Biochemist: This site mixes greasy helical surface with polar side chains and a cluster of arginines, so a binder has to cover hydrocarbon while accommodating charge. The target is a syntaxin N-terminal domain-containing protein from Schizophora, possibly just one domain of it.

Target sequence: MFCAFVRRVCMQHAILIIEINSHVALFRDMLILVGQPRDCPELREKIRKLRRTCVETSKHMTHLIMTQLKRYVYLPFHF

Starting minibinder, 72 residues: MSKEKRAIDKASRLGEAAMRLAKSPEQKKEARKLASDFLSAASKLSESDIEAYVQAHIKLLNFLQEVVDEKA

Predicted structure:
């Protein structure tokens, strides 16, 4: 229980940070094109879709992490 | 570079984009606040701070979407 649970929560936390870093990089790369010759309706739609996906995914993963922490937070490590 | 240090770098770069795209004095003030908040949250990343980091990111993304939509 202890080792497997701790590893799972730590891995989920790390995955969330890594995914946000990836989304930020992609989002910024598209933002560079706004107001430039390649700025077009298709670019604007991609930006909208990426924002929506990032918001939904990050909220979902955060909820899963927090729910797991709330269910299994027994302070056995403080003893 | 660690994922935490990458988060700080990415937050800084997204904040720069927000300040560059903001036009009105109100948008510039909001861009500075949101960029500062996201960078601060990224600098404090820990398991207990993940919610704050995600919320600061979402707020900055929503602001950026509004600015991009306005420039249509």
């Amino acid at each position: 229980m202890f080792c497997a649970f701790v590893r799972r929560v730590c891995m989920q936390h790390a995955i969330l940070i890594i995914e946000i870093n990836s989304h930020v990089a992609l989002f910024r790369d598209m933002l560079i094109l706004v107001g430039q010759p390649r700025d077009c309706p298709e670019l604007r739609e991609k930006i909208r879709k990426l924002r929506r996906t990032c918001v939904e995914t990050s909220k979902h993963m955060t909820h899963l992490i927090m729910t797991q922490l709330k269910r299994y937070v027994y302070l056995p490590f403080h003893f | 570079m660690s994922k935490e240090k990458r988060a700080i770098d990415k937050a800084s770069r997204l904040g720069e984009a927000a300040m560059r795209l903001a036009k009105s004095p109100e948008q510039k003030k909001e861009a500075r606040k949101l960029a500062s908040d996201f960078l601060s949250a990224a600098s404090k990343l820990s398991e207990s701070d993940i919610e704050a980091y995600v919320q600061a990111h979402i707020k900055l993304l929503n602001f950026l979407q509004e600015v991009v939509d306005e420039k249509a």

How do they meet?

Structural biologist: All structures and binding effects here are computed, with no experimental measurement behind them. The binder's helix 3 runs from target H13 and L16 past F27 to R44, R48 and R51. Helix 1 lies alongside, covering target N21, V24 and R28.

Biochemist: What does I50L do in the binder's helix 3?

Structural biologist: It is expected to reduce affinity. I50 rests against target H13, L16 and I17, whereas the leucine variant has no reliably modelled binding arrangement. The two side chains are isomers, which suggests that shape matters here. The starting design remains our template, the best so far and the base for further substitutions.

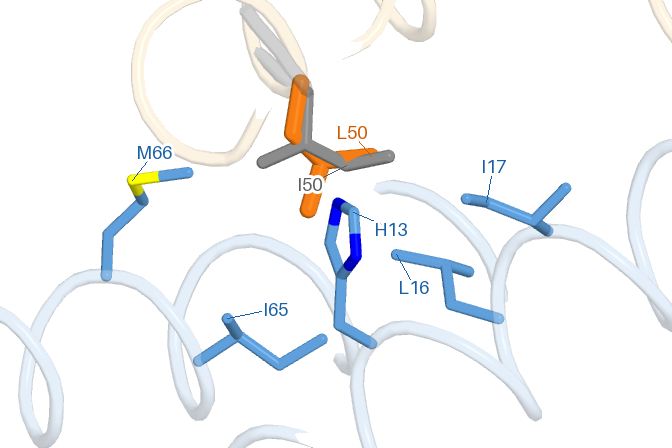
I50L is shown near target H13, L16 and I17, with the old side chain gray, the new one orange and target residues blue. Each close-up shows one of several predicted models, with close polar atoms joined by dashes; a bond that most other predictions lack is treated as absent in the text.

Biochemist: And S46T, in the loop before that helix?

Structural biologist: This substitution is expected to enhance affinity, and the variant becomes the template. S46 has a backbone hydrogen bond with target H13, while T46 has no consistent partner, and binder H57 also loses contact with target V24. The contacts do not explain the gain.

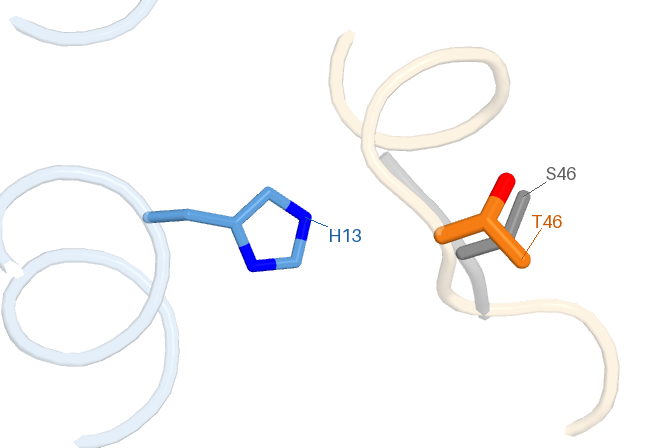
S46T is shown beside target H13.

Biochemist: What about Y53Q+V54I in helix 3?

Structural biologist: The pair is expected to reduce affinity sharply. In the template, Y53 covers target I20, and V54 meets target L16 and S58. The variant cannot be placed with confidence. Losing the aromatic ring or crowding the valine's space could be responsible, but the effects cannot be separated.

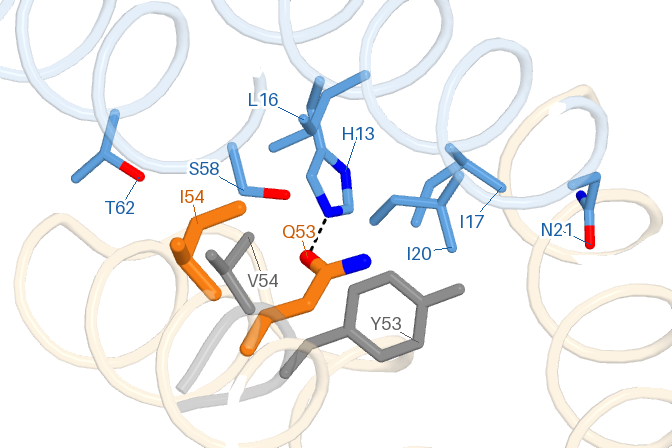
Y53Q+V54I is shown with target residues including L16, I20 and S58.

Biochemist: How does K10L fare in helix 1?

Structural biologist: It is expected to enhance affinity greatly. Leucine touches the same target residues as lysine: N21, V24 and A25. It probably suits this uncharged patch by supplying hydrocarbon without a charge that needs water. Elsewhere, binder L14 gains contact with target R28, binder L21 meets target V34, and binder R20 hydrogen-bonds to the backbone of target L31. K10L joins S46T in the template.

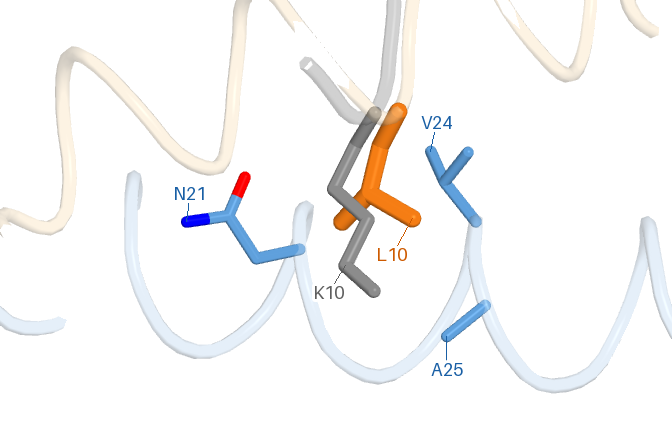
K10L is shown facing target N21, V24 and A25.

Biochemist: What happens with F38M+I50F?

Structural biologist: A large reduction in affinity is expected. In helix 2, either residue at position 38 only grazes target V24. F50 keeps target H13 and L16 but trades I17 for T62 and I65. Binder Y53 gains a hydrogen bond to target N21, while binder L10 and E51 lose target V24 and T62, respectively. The bulky ring may shift the interface, though F38M could also contribute.

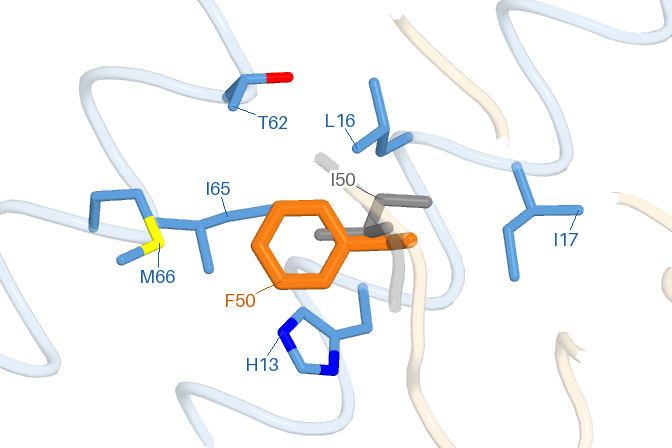
I50F is shown among target H13, L16, I17, T62, I65 and M66.

Biochemist: And L10A+E47W?

Structural biologist: Together they are expected to reduce affinity. A10 retains target N21 and V24 but loses A25. Early in helix 3, E47 only brushes target H13, whereas W47 reaches target V6, V9, C10 and L69. Helix 1 contacts also rearrange, with binder K3 exchanging target I18 and N21 for H13. The tryptophan's new contacts may fail to repay the loss of leucine, but neither substitution is isolated.

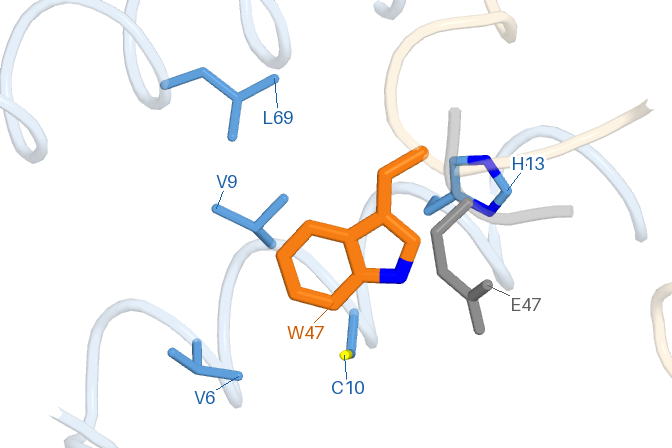
E47W is shown with target V6, V9, C10, H13 and L69.

Biochemist: What comes of R13Q+L45V?

Structural biologist: This variant is expected to enhance affinity, and both substitutions enter the template. In helix 1, R13 lies against target R28, pairing like charges. Q13 keeps that contact and adds a hydrogen bond. In the loop, V45 touches target I17 just as leucine does. Binder L14, R20 and L64 lose their respective contacts with target R28, L31 and F27. Relief of repulsion is a plausible reason for the gain, although the valine's share is unknown.

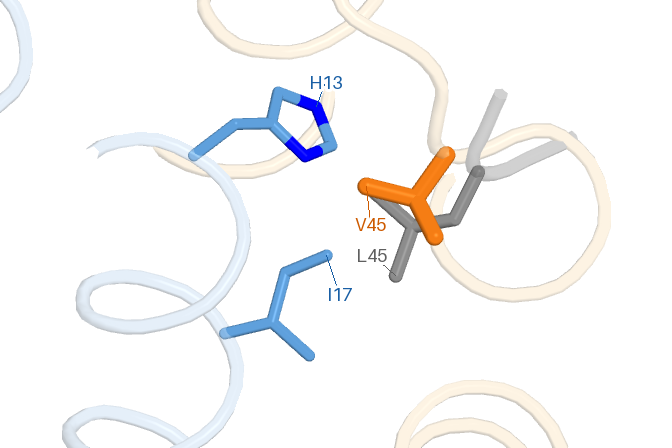
L45V is shown next to target H13 and I17.

Biochemist: How about A7F in helix 1?

Structural biologist: It is expected to reduce affinity severely. A7 sits just within reach of target I17 and N21, and with phenylalanine no dependable complex emerges. My inference is that the gap is too narrow for a ring.

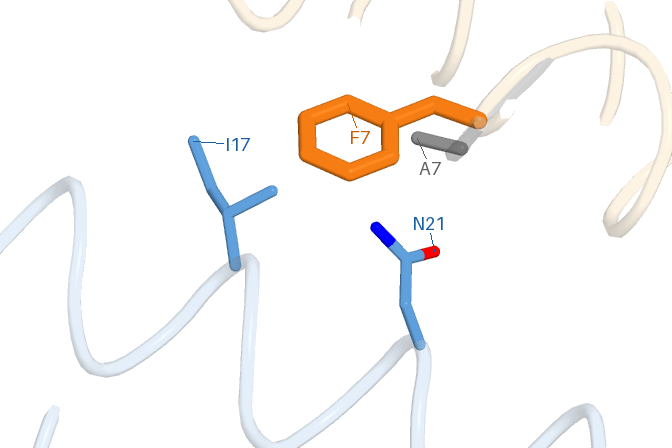
A7F is shown near target I17 and N21.

Biochemist: What does L10I do?

Structural biologist: Despite the similar chemistry, it is expected to reduce affinity greatly. I10 keeps target N21 and V24 but loses A25, and distant binder V68 loses target V34. Isoleucine branches closer to the backbone, which may suit both the helix and this patch less well. Hydrophobicity alone seems insufficient.

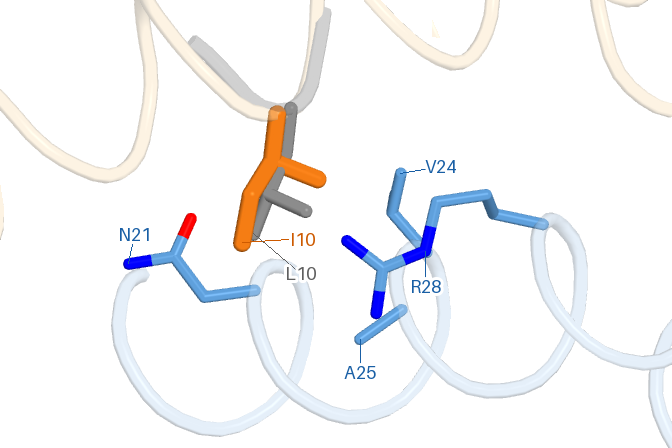
L10I is shown with target N21, V24, A25 and R28.

Biochemist: And L61P in helix 3?

Structural biologist: Here the prediction is a steep reduction in affinity. L61 contacts target F27 and R51, while proline retains only F27. Gains elsewhere, including binder L14 and L64 against target F27, do not compensate. Proline lacks the backbone NH needed for helical hydrogen bonding, so it probably strains the helix too.

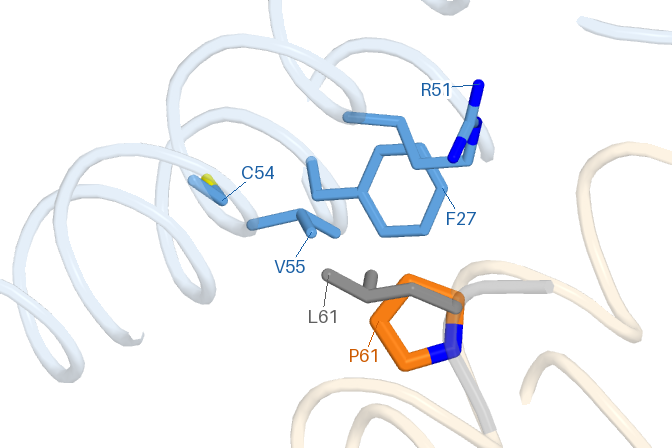
L61P is shown opposite target F27, R51, C54 and V55.

Biochemist: What about K3R, near the start of helix 1?

Structural biologist: Predicted affinity is essentially unchanged. Both residues lie across target A14, I17 and I18 and have a backbone hydrogen bond with target N21. Either long, positive side chain seems to serve, and the template keeps K3.

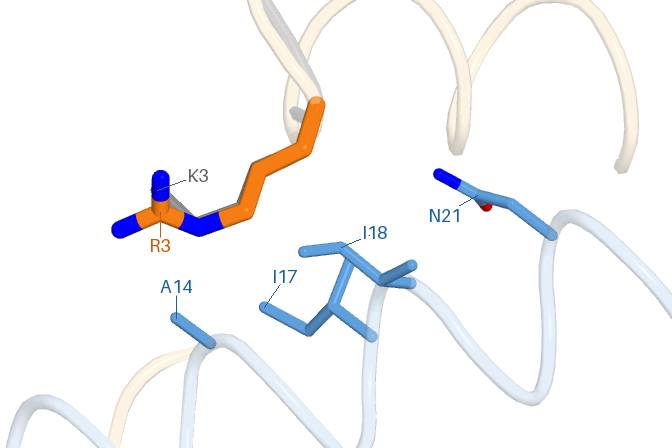
K3R is shown alongside target A14, I17, I18 and N21.

Biochemist: How does L10I+E51S compare with the template?

Structural biologist: It is expected to reduce affinity markedly. I10 again loses target A25. In helix 3, E51 rests on target T62, whereas serine only skims T62 and M66. Binder K3 also loses target I18 and the hydrogen bond with N21. L10I alone already carries a large predicted penalty, so E51S offers no evident rescue, and its own effect is unclear.

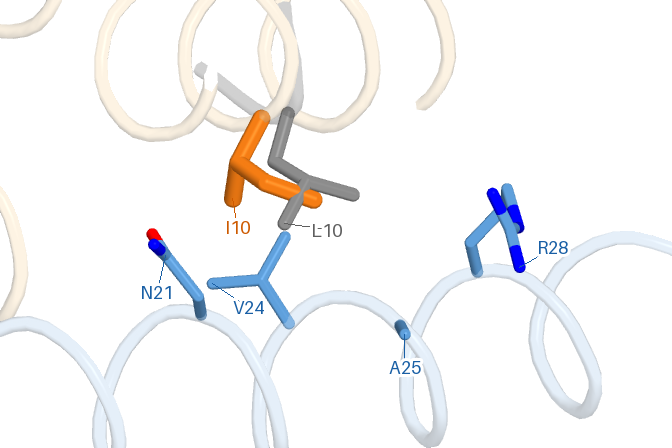
L10I from this pair is shown near target N21, V24, A25 and R28.

Biochemist: What follows from V54N?

Structural biologist: Asparagine is expected to reduce affinity. It preserves valine's contact with target S58 and adds hydrogen bonds to target S58 and T62. Binder L61 gains target C54, but binder I58 and V68 lose target K59 and V34, respectively. The new bonds may not repay the cost of stripping water from an amide.

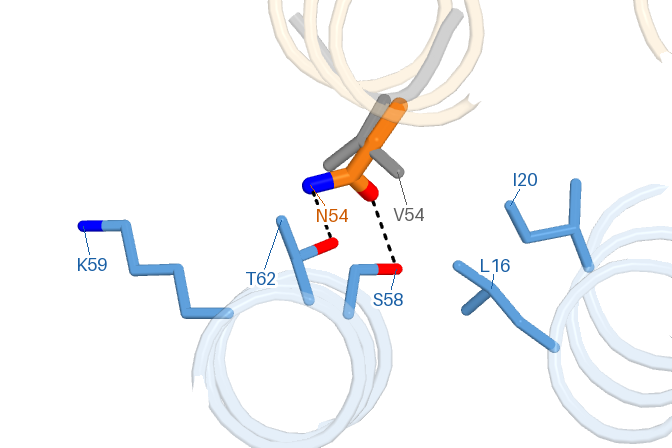
V54N is shown with target L16, I20, S58, K59 and T62.

Biochemist: And I58F, a turn farther along helix 3?

Structural biologist: Affinity is expected to stay about level. Like isoleucine, the ring contacts target V55 and K59. It adds target S58 as binder V54 loses that contact, so coverage may simply be redistributed. The template retains I58.

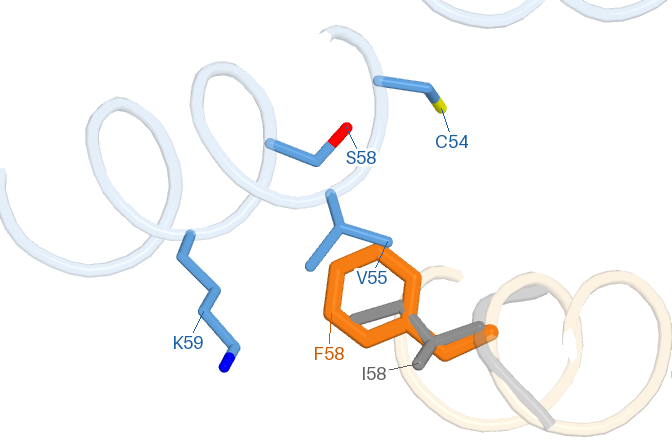
I58F is shown against target C54, V55, S58 and K59.

Biochemist: What is the effect of E47M?

Structural biologist: No appreciable change in affinity is predicted, so it is not carried forward. E47 has no persistent target partner in this template. Methionine reaches target V9, C10, H13 and L69, and binder L61 gains target C54. Restraining a flexible side chain at the interface edge may offset the extra contact.

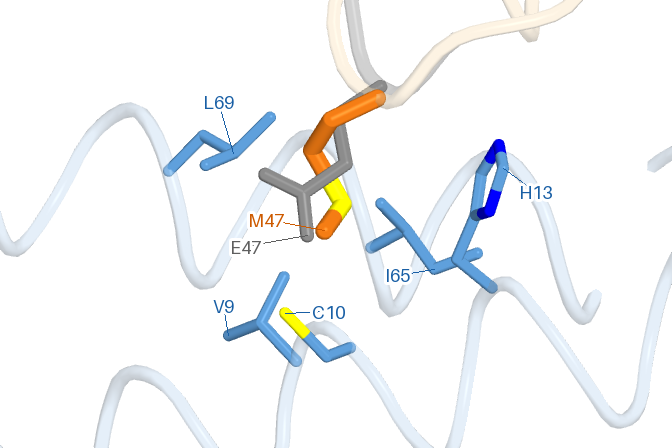
E47M is shown near target V9, C10, H13, I65 and L69.

Biochemist: And R6Q+E47P?

Structural biologist: Expected affinity is much the same, and the template stands. In helix 1, R6 leans on target N21, which glutamine hardly reaches. P47 picks up target H13, and binder Y53 gains target I17. Proline is probably tolerated because position 47 begins the helix, where its missing NH matters less, though the two substitutions could offset each other.

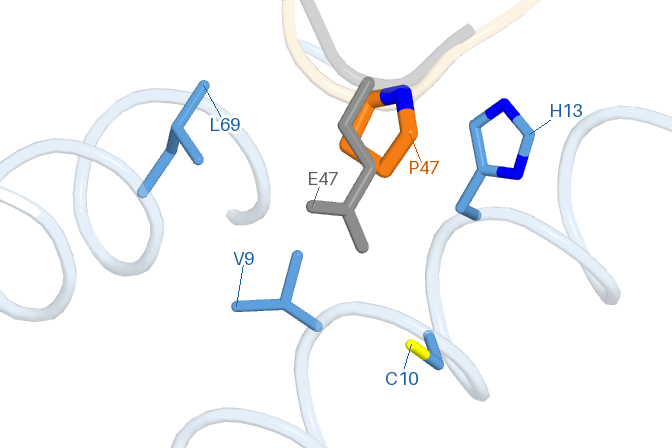
E47P is shown with target V9, C10, H13 and L69.

Biochemist: Which design comes out best overall?

Structural biologist: The one carrying K10L+R13Q+L45V+S46T. Together these are expected to enhance affinity greatly over the start, and the interface is modelled with confidence.

Final sequence: MSKEKRAIDLASQLGEAAMRLAKSPEQKKEARKLASDFLSAASKVTESDIEAYVQAHIKLLNFLQEVVDEKA

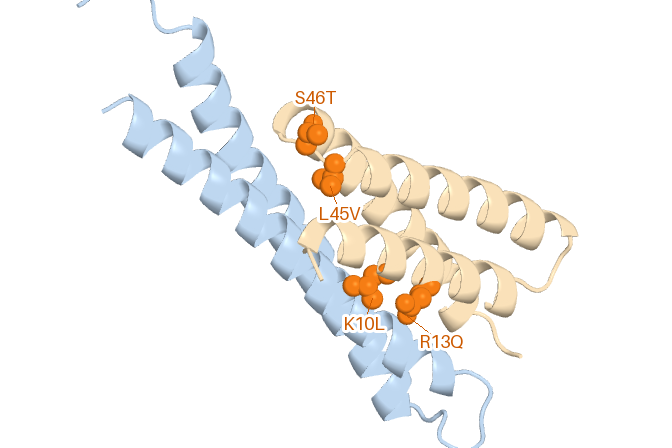
The final complex is shown with the target pale blue, the binder pale orange and side chains that differ from the start as orange spheres.

Biochemist: So what does this target want from a binder?

Structural biologist: The predictions favor well-fitted hydrophobic side chains, with polar partners for the arginines. On helix 1, the clearest preference is leucine at binder position 10, against target N21, V24 and A25. They also favor a small residue at 7 and accept lysine or arginine at 3. Neutral Q13 opposite target R28 is favored together with V45, as is T46 in the loop for reasons that remain unclear.

On helix 3, binder I50, Y53, V54, I58 and L61 carry the modelled hydrophobic face, with room for a ring at 58. Farther along, binder N62 hydrogen-bonds to target R51, V68 meets target V34 and R44, and D69 forms a salt bridge with target R48, although no variant probes these three. Binder position 47 appears permissive, but extra contacts there bring no evident gain.

The predictions argue against bulk at binder position 7, an amide at 54, proline in mid-helix at 61, and treating leucine and isoleucine as interchangeable at 10 or 50.